# Fitting a helical minibinder to a bacterial acetyltransferase

A protein surface that mixes charged, polar and greasy groups poses an awkward chemical problem. A binder must cover the nonpolar patches while giving nearby polar groups either a partner or access to water. The site here, made of loops, strands and helical residues, lay on a putative bacterial ribosomal-protein-serine acetyltransferase, and the binder was a 66-residue helical miniprotein. All structures and changes in binding were predicted by computation, not measured.

Target sequence: MSYSNYLNNTSYSLNGFQVTPMRESDIYLIKDWRNAQLDVLRQTKLISNEDQSNYYQSVVKSSFEKEQPSIMLFSFLHLGECIGYGGLTNIHWQDKRVELSFLVNPVHTRDPEIYERDFKHFIELMKEITFKELGFNRIFTETYDIREKHIRILESCGFILEGRMRSHVCINGIFVDSLIHGILNKDYEF

Starting binder sequence: GQEEFDQAMEDAAAAHKRGDYEEILFVMRSYRKRSSDDAFYELLKQFKERMGLTLEEAESIEREVN

Predicted starting complex, target first:
Amino acid sequence: MSYSNYLNNTSYSLNGFQVTPMRESDIYLIKDWRNAQLDVLRQTKLISNEDQSNYYQSVVKSSFEKEQPSIMLFSFLHLGECIGYGGLTNIHWQDKRVELSFLVNPVHTRDPEIYERDFKHFIELMKEITFKELGFNRIFTETYDIREKHIRILESCGFILEGRMRSHVCINGIFVDSLIHGILNKDYEF
Amino acid sequence: GQEEFDQAMEDAAAAHKRGDYEEILFVMRSYRKRSSDDAFYELLKQFKERMGLTLEEAESIEREVN
């Protein structure tokens, strides 16, 4: 059972949205979506099917049975169809904090109402897993300060701006700030 | 419970075979009013799978019912 040392359910759902431990059947869609969005991921080369399969087998599947895994990755579904992926990265078990990761089908990023719907539901599912299931204290994000819509959605979901790393990344020859946001368990209601 | 779920699925599937979209919406709205949100979305998910609807087609039903 994937992540069964820590998660009581095989999946988590909200209003027709669902996260489930990353399904092998989704990994090539996920690869294609990553390859189509290099400018937001700072990925410098294309991922092959072989690269993706190797990552899934060696990193993602191995995390399913680990004590204190450093990642928990999920397929993100709407009405049963994979529309993205993400999860908890940089999981720090002693300090009880996680970083949130999220990527959705690029077609969904073109309609701001769809993107907001998708991201808000994903955030709520990650709050449930992090705060309710794991009992962790904190979720944080790092976001490039060119993703204005993404930032507004985070803040509407209770994330608070905590810092600005000036000229932290270089995207297509232009230096961009990176923002740190965080949200705490005390602000989450079951 | 499960009996109401199964009946709604049968009714929606029959309406789909007849091409009666308004009846599909009526069945879905009726079920939604008498069930939890989780049960409604499970019905819609399984209806999509059983009838072979695209995500867009299922989202249209979702919008009309909400």

In the starting model, two binder helices formed the interface. From helix 3, Tyr41 lay against the target's Asn15 and Gly16, Leu44 against its Leu79, and Lys45 against its Leu79 and Gly80, while Lys48 formed a salt bridge with its Glu81. From helix 4, Leu55 touched the target's Leu79 and Glu81, Glu59 and Glu62 hydrogen-bonded to its His78, and Glu59 also paired with its Arg117.

Each variant was built from, and compared with, the baseline, meaning the best design up to that point. All mutations were in the binder.

## Y21R/E56A

Owing to Y21R/E56A, the complex was predicted to strengthen. Neither position 21 in helix 2 nor position 56 in helix 4 kept up a contact with the target, before or after, so the contacts did not explain the gain. An effect on the binder's charge or helix stability was possible, but neither mutation could be credited alone. Both entered the baseline.

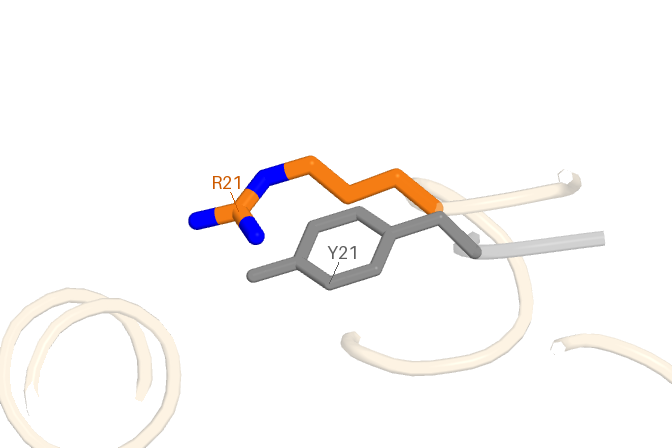
Y21R, with the old side chain in gray and the new one in orange; target residues, blue in the close-ups, are too distant to appear here. Only one of the repeated predictions is pictured each time, with dashes for its possible hydrogen bonds; the text follows the consensus of the predictions, so the two can differ.

## E59M

As a result of E59M, predicted affinity increased. Glu59 had touched and hydrogen-bonded to the target's His78 and formed a salt bridge with its Arg117. Methionine gave up the polar bonds, stayed against His78 and reached the target's Ile114. Meanwhile, the binder's Glu62 lost its hydrogen bond to His78 and took over the pairing with Arg117.

The likely benefit was that the interface gained nonpolar packing while the arginine still had an acidic partner. Met59 was carried forward.

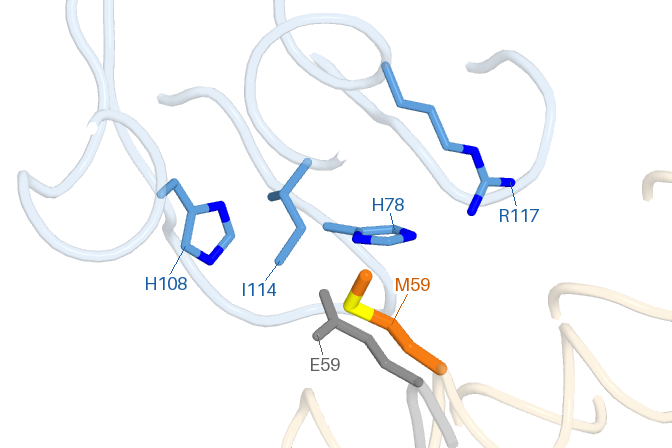
E59M, with the target's His78, His108, Ile114 and Arg117.

## Y41L

With Y41L, the modelled complex seemed far more loosely bound. Tyr41 in helix 3 had covered the target's loop residues Asn15 and Gly16, whereas the leucine variant could not be placed reliably on the target. Glycine leaves its backbone exposed, and a flat ring probably fitted that surface better than a branched side chain could. Tyr41 stayed.

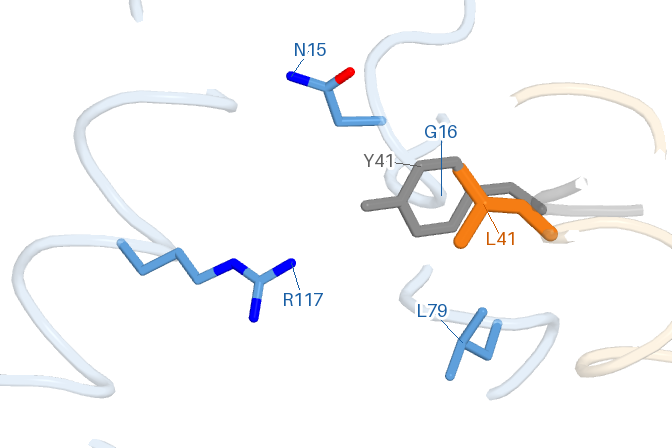
Y41L, with the target's Asn15, Gly16, Leu79 and Arg117.

## Y41W

Built from the same baseline, the Y41W variant was predicted to be the weaker binder. Tryptophan still rested on the target's Asn15 and Gly16, and the loss was smaller than with leucine. This suggested that an aromatic face helped, but that tyrosine's size or hydroxyl group suited the loop better. The mutation was dropped.

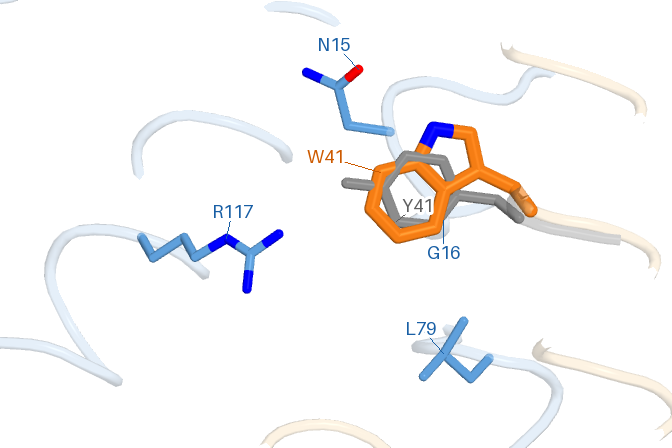
Y41W, shown with Asn15, Gly16, Leu79 and Arg117 of the target.

## L44R

L44R gave what was expected to be a far poorer binder than the baseline. Leu44 in helix 3 had made a hydrophobic contact with the target's Leu79, and with arginine no dependable binding arrangement emerged. A plausible cause was the cost of stripping water from a charge beside a nonpolar partner. Leu44 was retained.

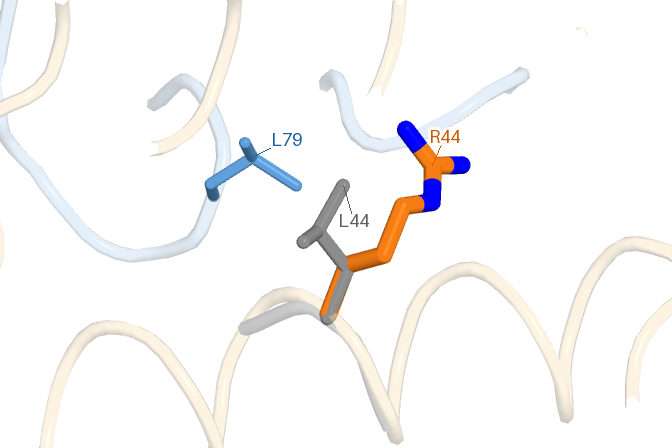
L44R overlaid on the baseline's pose, with the target's Leu79.

## E62R

The computed outcome of E62R was a strongly destabilized complex. Glu62 in helix 4 had paired with the target's Arg117, but the variant's position on the target was uncertain. Reversing the charge presumably replaced an attraction with repulsion between two arginines. The baseline kept Glu62.

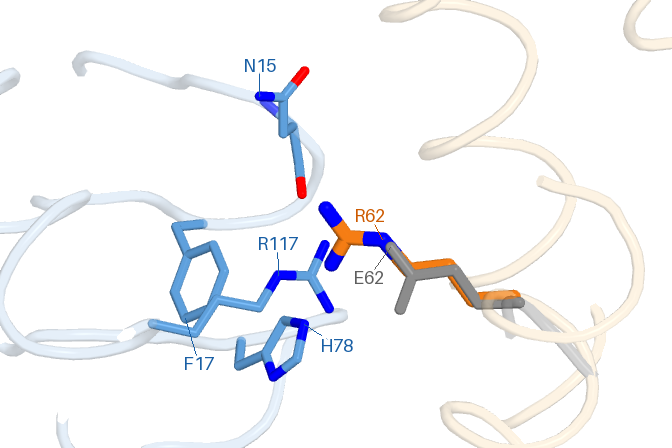
E62R overlaid on the baseline's pose, with the target's Asn15, Phe17, His78 and Arg117.

## Y41T

Owing to Y41T, the modelled complex weakened greatly. Threonine still touched the target's Gly16 but lost the contact that tyrosine had made with Asn15. It was probably too short to span the loop, which agreed with the apparent need for a broad, flat side chain here. Tyr41 again remained.

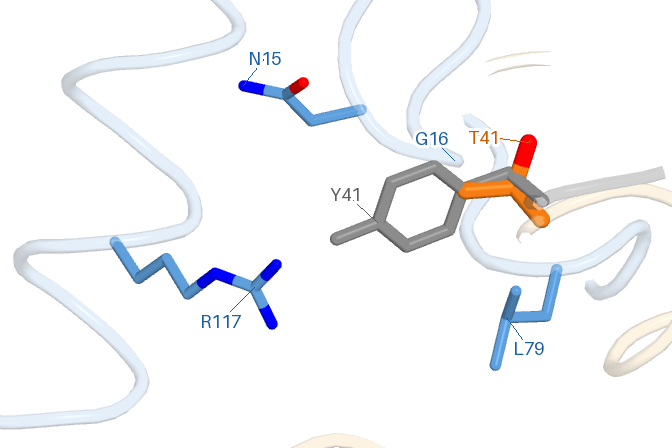
Y41T, with target residues Asn15, Gly16, Leu79 and Arg117.

## L55M

As a result of L55M, predicted affinity fell sharply. In the baseline, Leu55 of helix 4 sat against the target's His78, Leu79 and Glu81. Methionine touched the same residues, but the binder's Met59 lost its contact with the target's Ile114. The longer, more flexible chain may have shifted the seating of the helix, with consequences one turn away. The variant was set aside.

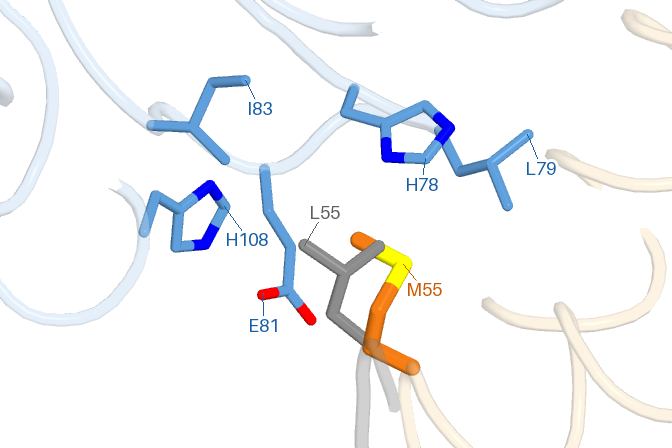
L55M, with the target's His78, Leu79, Glu81, Ile83 and His108.

## K48R

With K48R, the predicted complex seemed about as tightly bound as before. Arginine preserved the salt bridge from helix 3 to the target's Glu81 and added a hydrogen bond to the backbone of its Leu79. Such a bond competes with water, which may be why it brought no clear gain. The baseline kept Lys48.

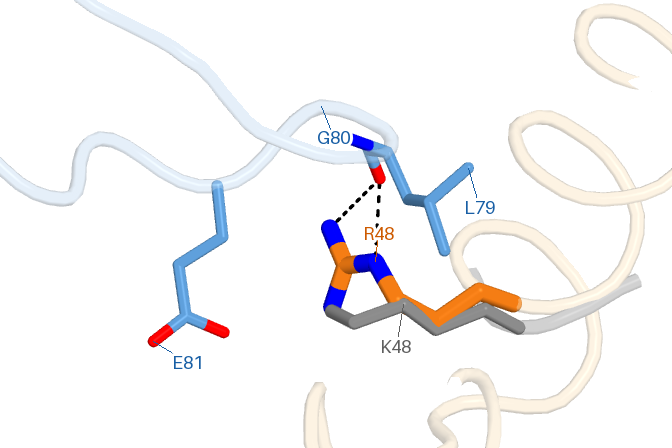
K48R, with the target's Leu79, Gly80 and Glu81.

## L55Q

The L55Q variant was computed to bind much more weakly than the baseline. Glutamine hydrogen-bonded to both the backbone and side chain of the target's His78 and still touched its Glu81. However, leucine's packing against His78 and Leu79 was gone, as was the contact between binder Met59 and target Ile114. The new polar bonds apparently could not repay the lost nonpolar fit, and Leu55 stayed.

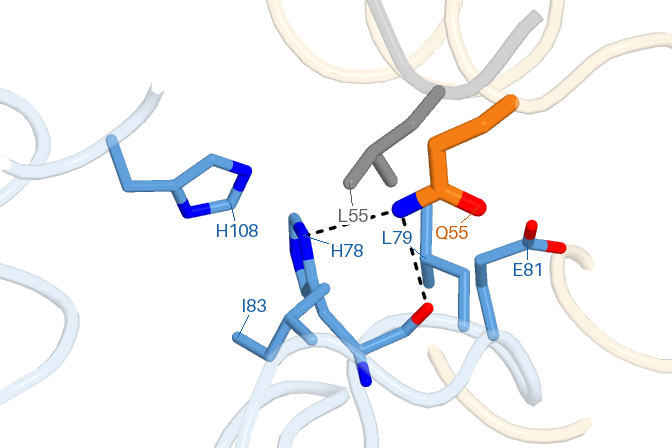
L55Q, shown with His78, Leu79, Glu81, Ile83 and His108 of the target.

## A58W

A58W yielded a design predicted to bind far more poorly than the baseline. Ala58 in helix 4 had only grazed the target's Leu79, and the tryptophan variant had no trustworthy placement. There was probably too little room for so large a ring, since a light contact need not imply an empty pocket. Ala58 was kept.

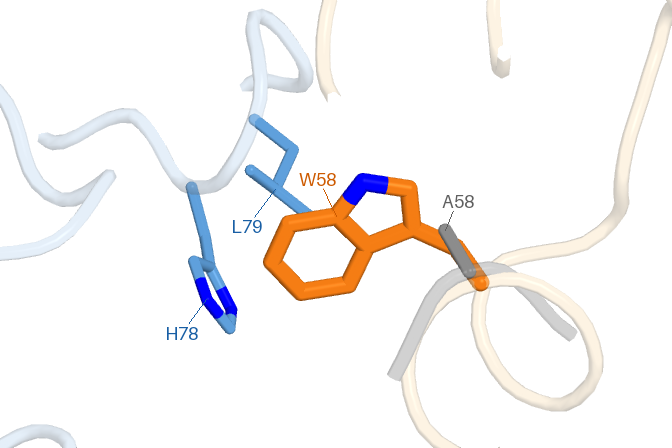
A58W overlaid on the baseline's pose, with the target's His78 and Leu79.

## L55V

The predicted outcome of L55V was a much less stable complex. Where leucine had met the target's His78, Leu79 and Glu81, valine left the binding geometry unresolved. Valine is shorter and less favorable in helices, and either property could have mattered. Taken with methionine and glutamine, it pointed to a need for leucine's particular shape. The baseline was unchanged.

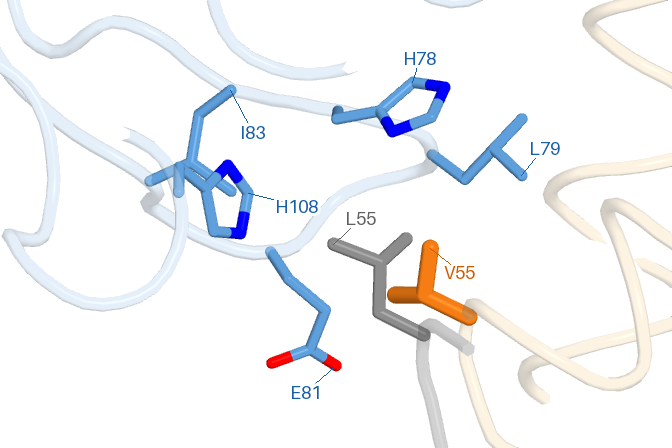
L55V, with target residues His78, Leu79, Glu81, Ile83 and His108.

## E62K

Owing to E62K, the complex was expected to weaken severely. Lysine removed the acidic partner of the target's Arg117, and no reliable docking was found. Both positive replacements had now fared alike, suggesting that charge was the main problem. Glu62 was retained.

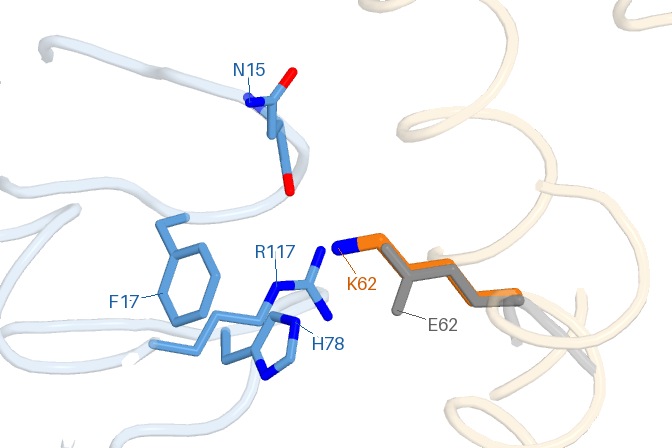
E62K overlaid on the baseline's pose, with the target's Asn15, Phe17, His78 and Arg117.

## L44F/E49S

As a result of L44F/E49S, computed affinity decreased steeply. In helix 3, Phe44 touched the target's Leu79 as leucine had, while Ser49 lost glutamate's faint contact with the target's Gly80. Elsewhere, the binder's Glu62 regained a hydrogen bond to the target's His78. These modest changes did not explain so large a loss, and neither mutation could be blamed alone. Both were discarded.

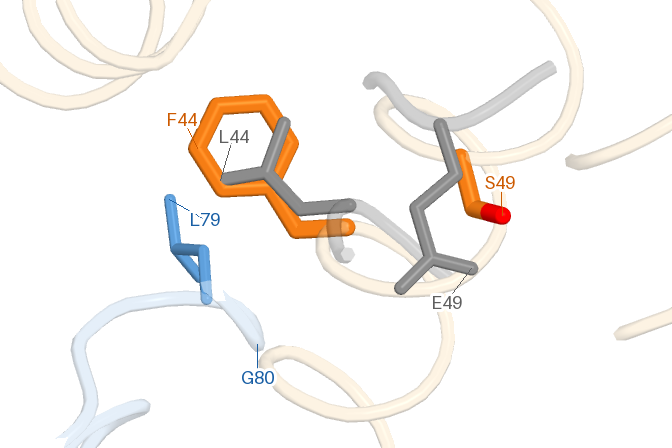
L44F/E49S, with the target's Leu79 and Gly80.

## D37N

With D37N, the modelled complex seemed more tightly bound. Asp37 in helix 3 had only brushed the target's Asn15, whereas Asn37 formed a hydrogen bond with it. Asparagine is about the size of aspartate, but it is neutral and can donate as well as accept hydrogen bonds, which probably suited the target's amide. Asn37 joined the baseline.

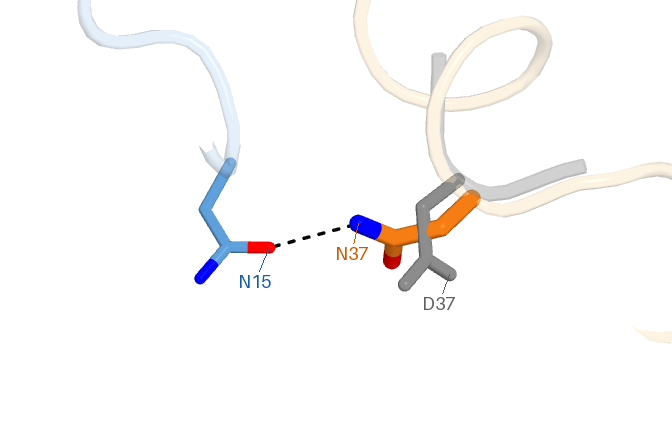
D37N, with the target's Asn15.

## The final design and what this target wanted

The best design carried Y21R/D37N/E56A/E59M. It was predicted to bind far better than the starting design, and its interface was modelled with confidence.

Final binder sequence: GQEEFDQAMEDAAAAHKRGDREEILFVMRSYRKRSSNDAFYELLKQFKERMGLTLAEAMSIEREVN

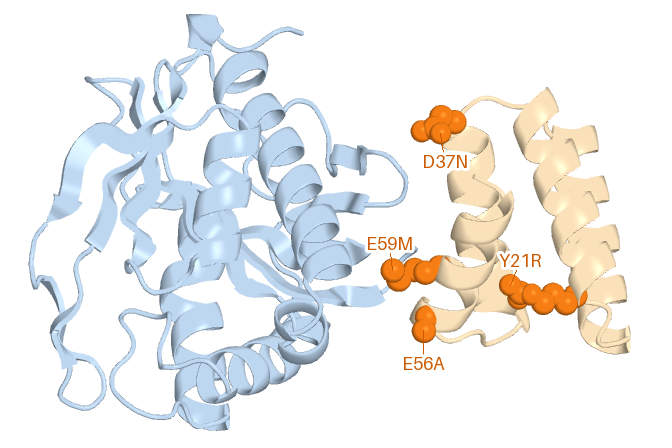
The whole final complex, with the target in pale blue, the binder in pale orange and the side chains changed by Y21R/D37N/E56A/E59M as orange spheres.

On helix 3, the predictions favored a neutral amide at position 37 for the target's Asn15 and tyrosine at 41 across its Asn15 and Gly16. They also favored keeping leucine at 44 against the target's Leu79, while either lysine or arginine served at 48 opposite its Glu81. The binder's Lys45 lay over the target's Leu79 and Gly80 but was never varied.

On helix 4, they favored leucine at 55 against the target's His78 and Leu79, a small alanine at 58, methionine at 59 reaching its His78 and Ile114, and an acidic residue at 62 for its Arg117. Away from the interface, the binder's Arg21 and Ala56 were favored as a pair.

The predictions argued against positive charge at 62, arginine at 44, tryptophan at 58, the L44F/E49S combination and every replacement tried for Tyr41 or Leu55. Overall, they favored close-fitting side chains on the target's loops and nonpolar patches, with polar bonds added where they left that fit intact.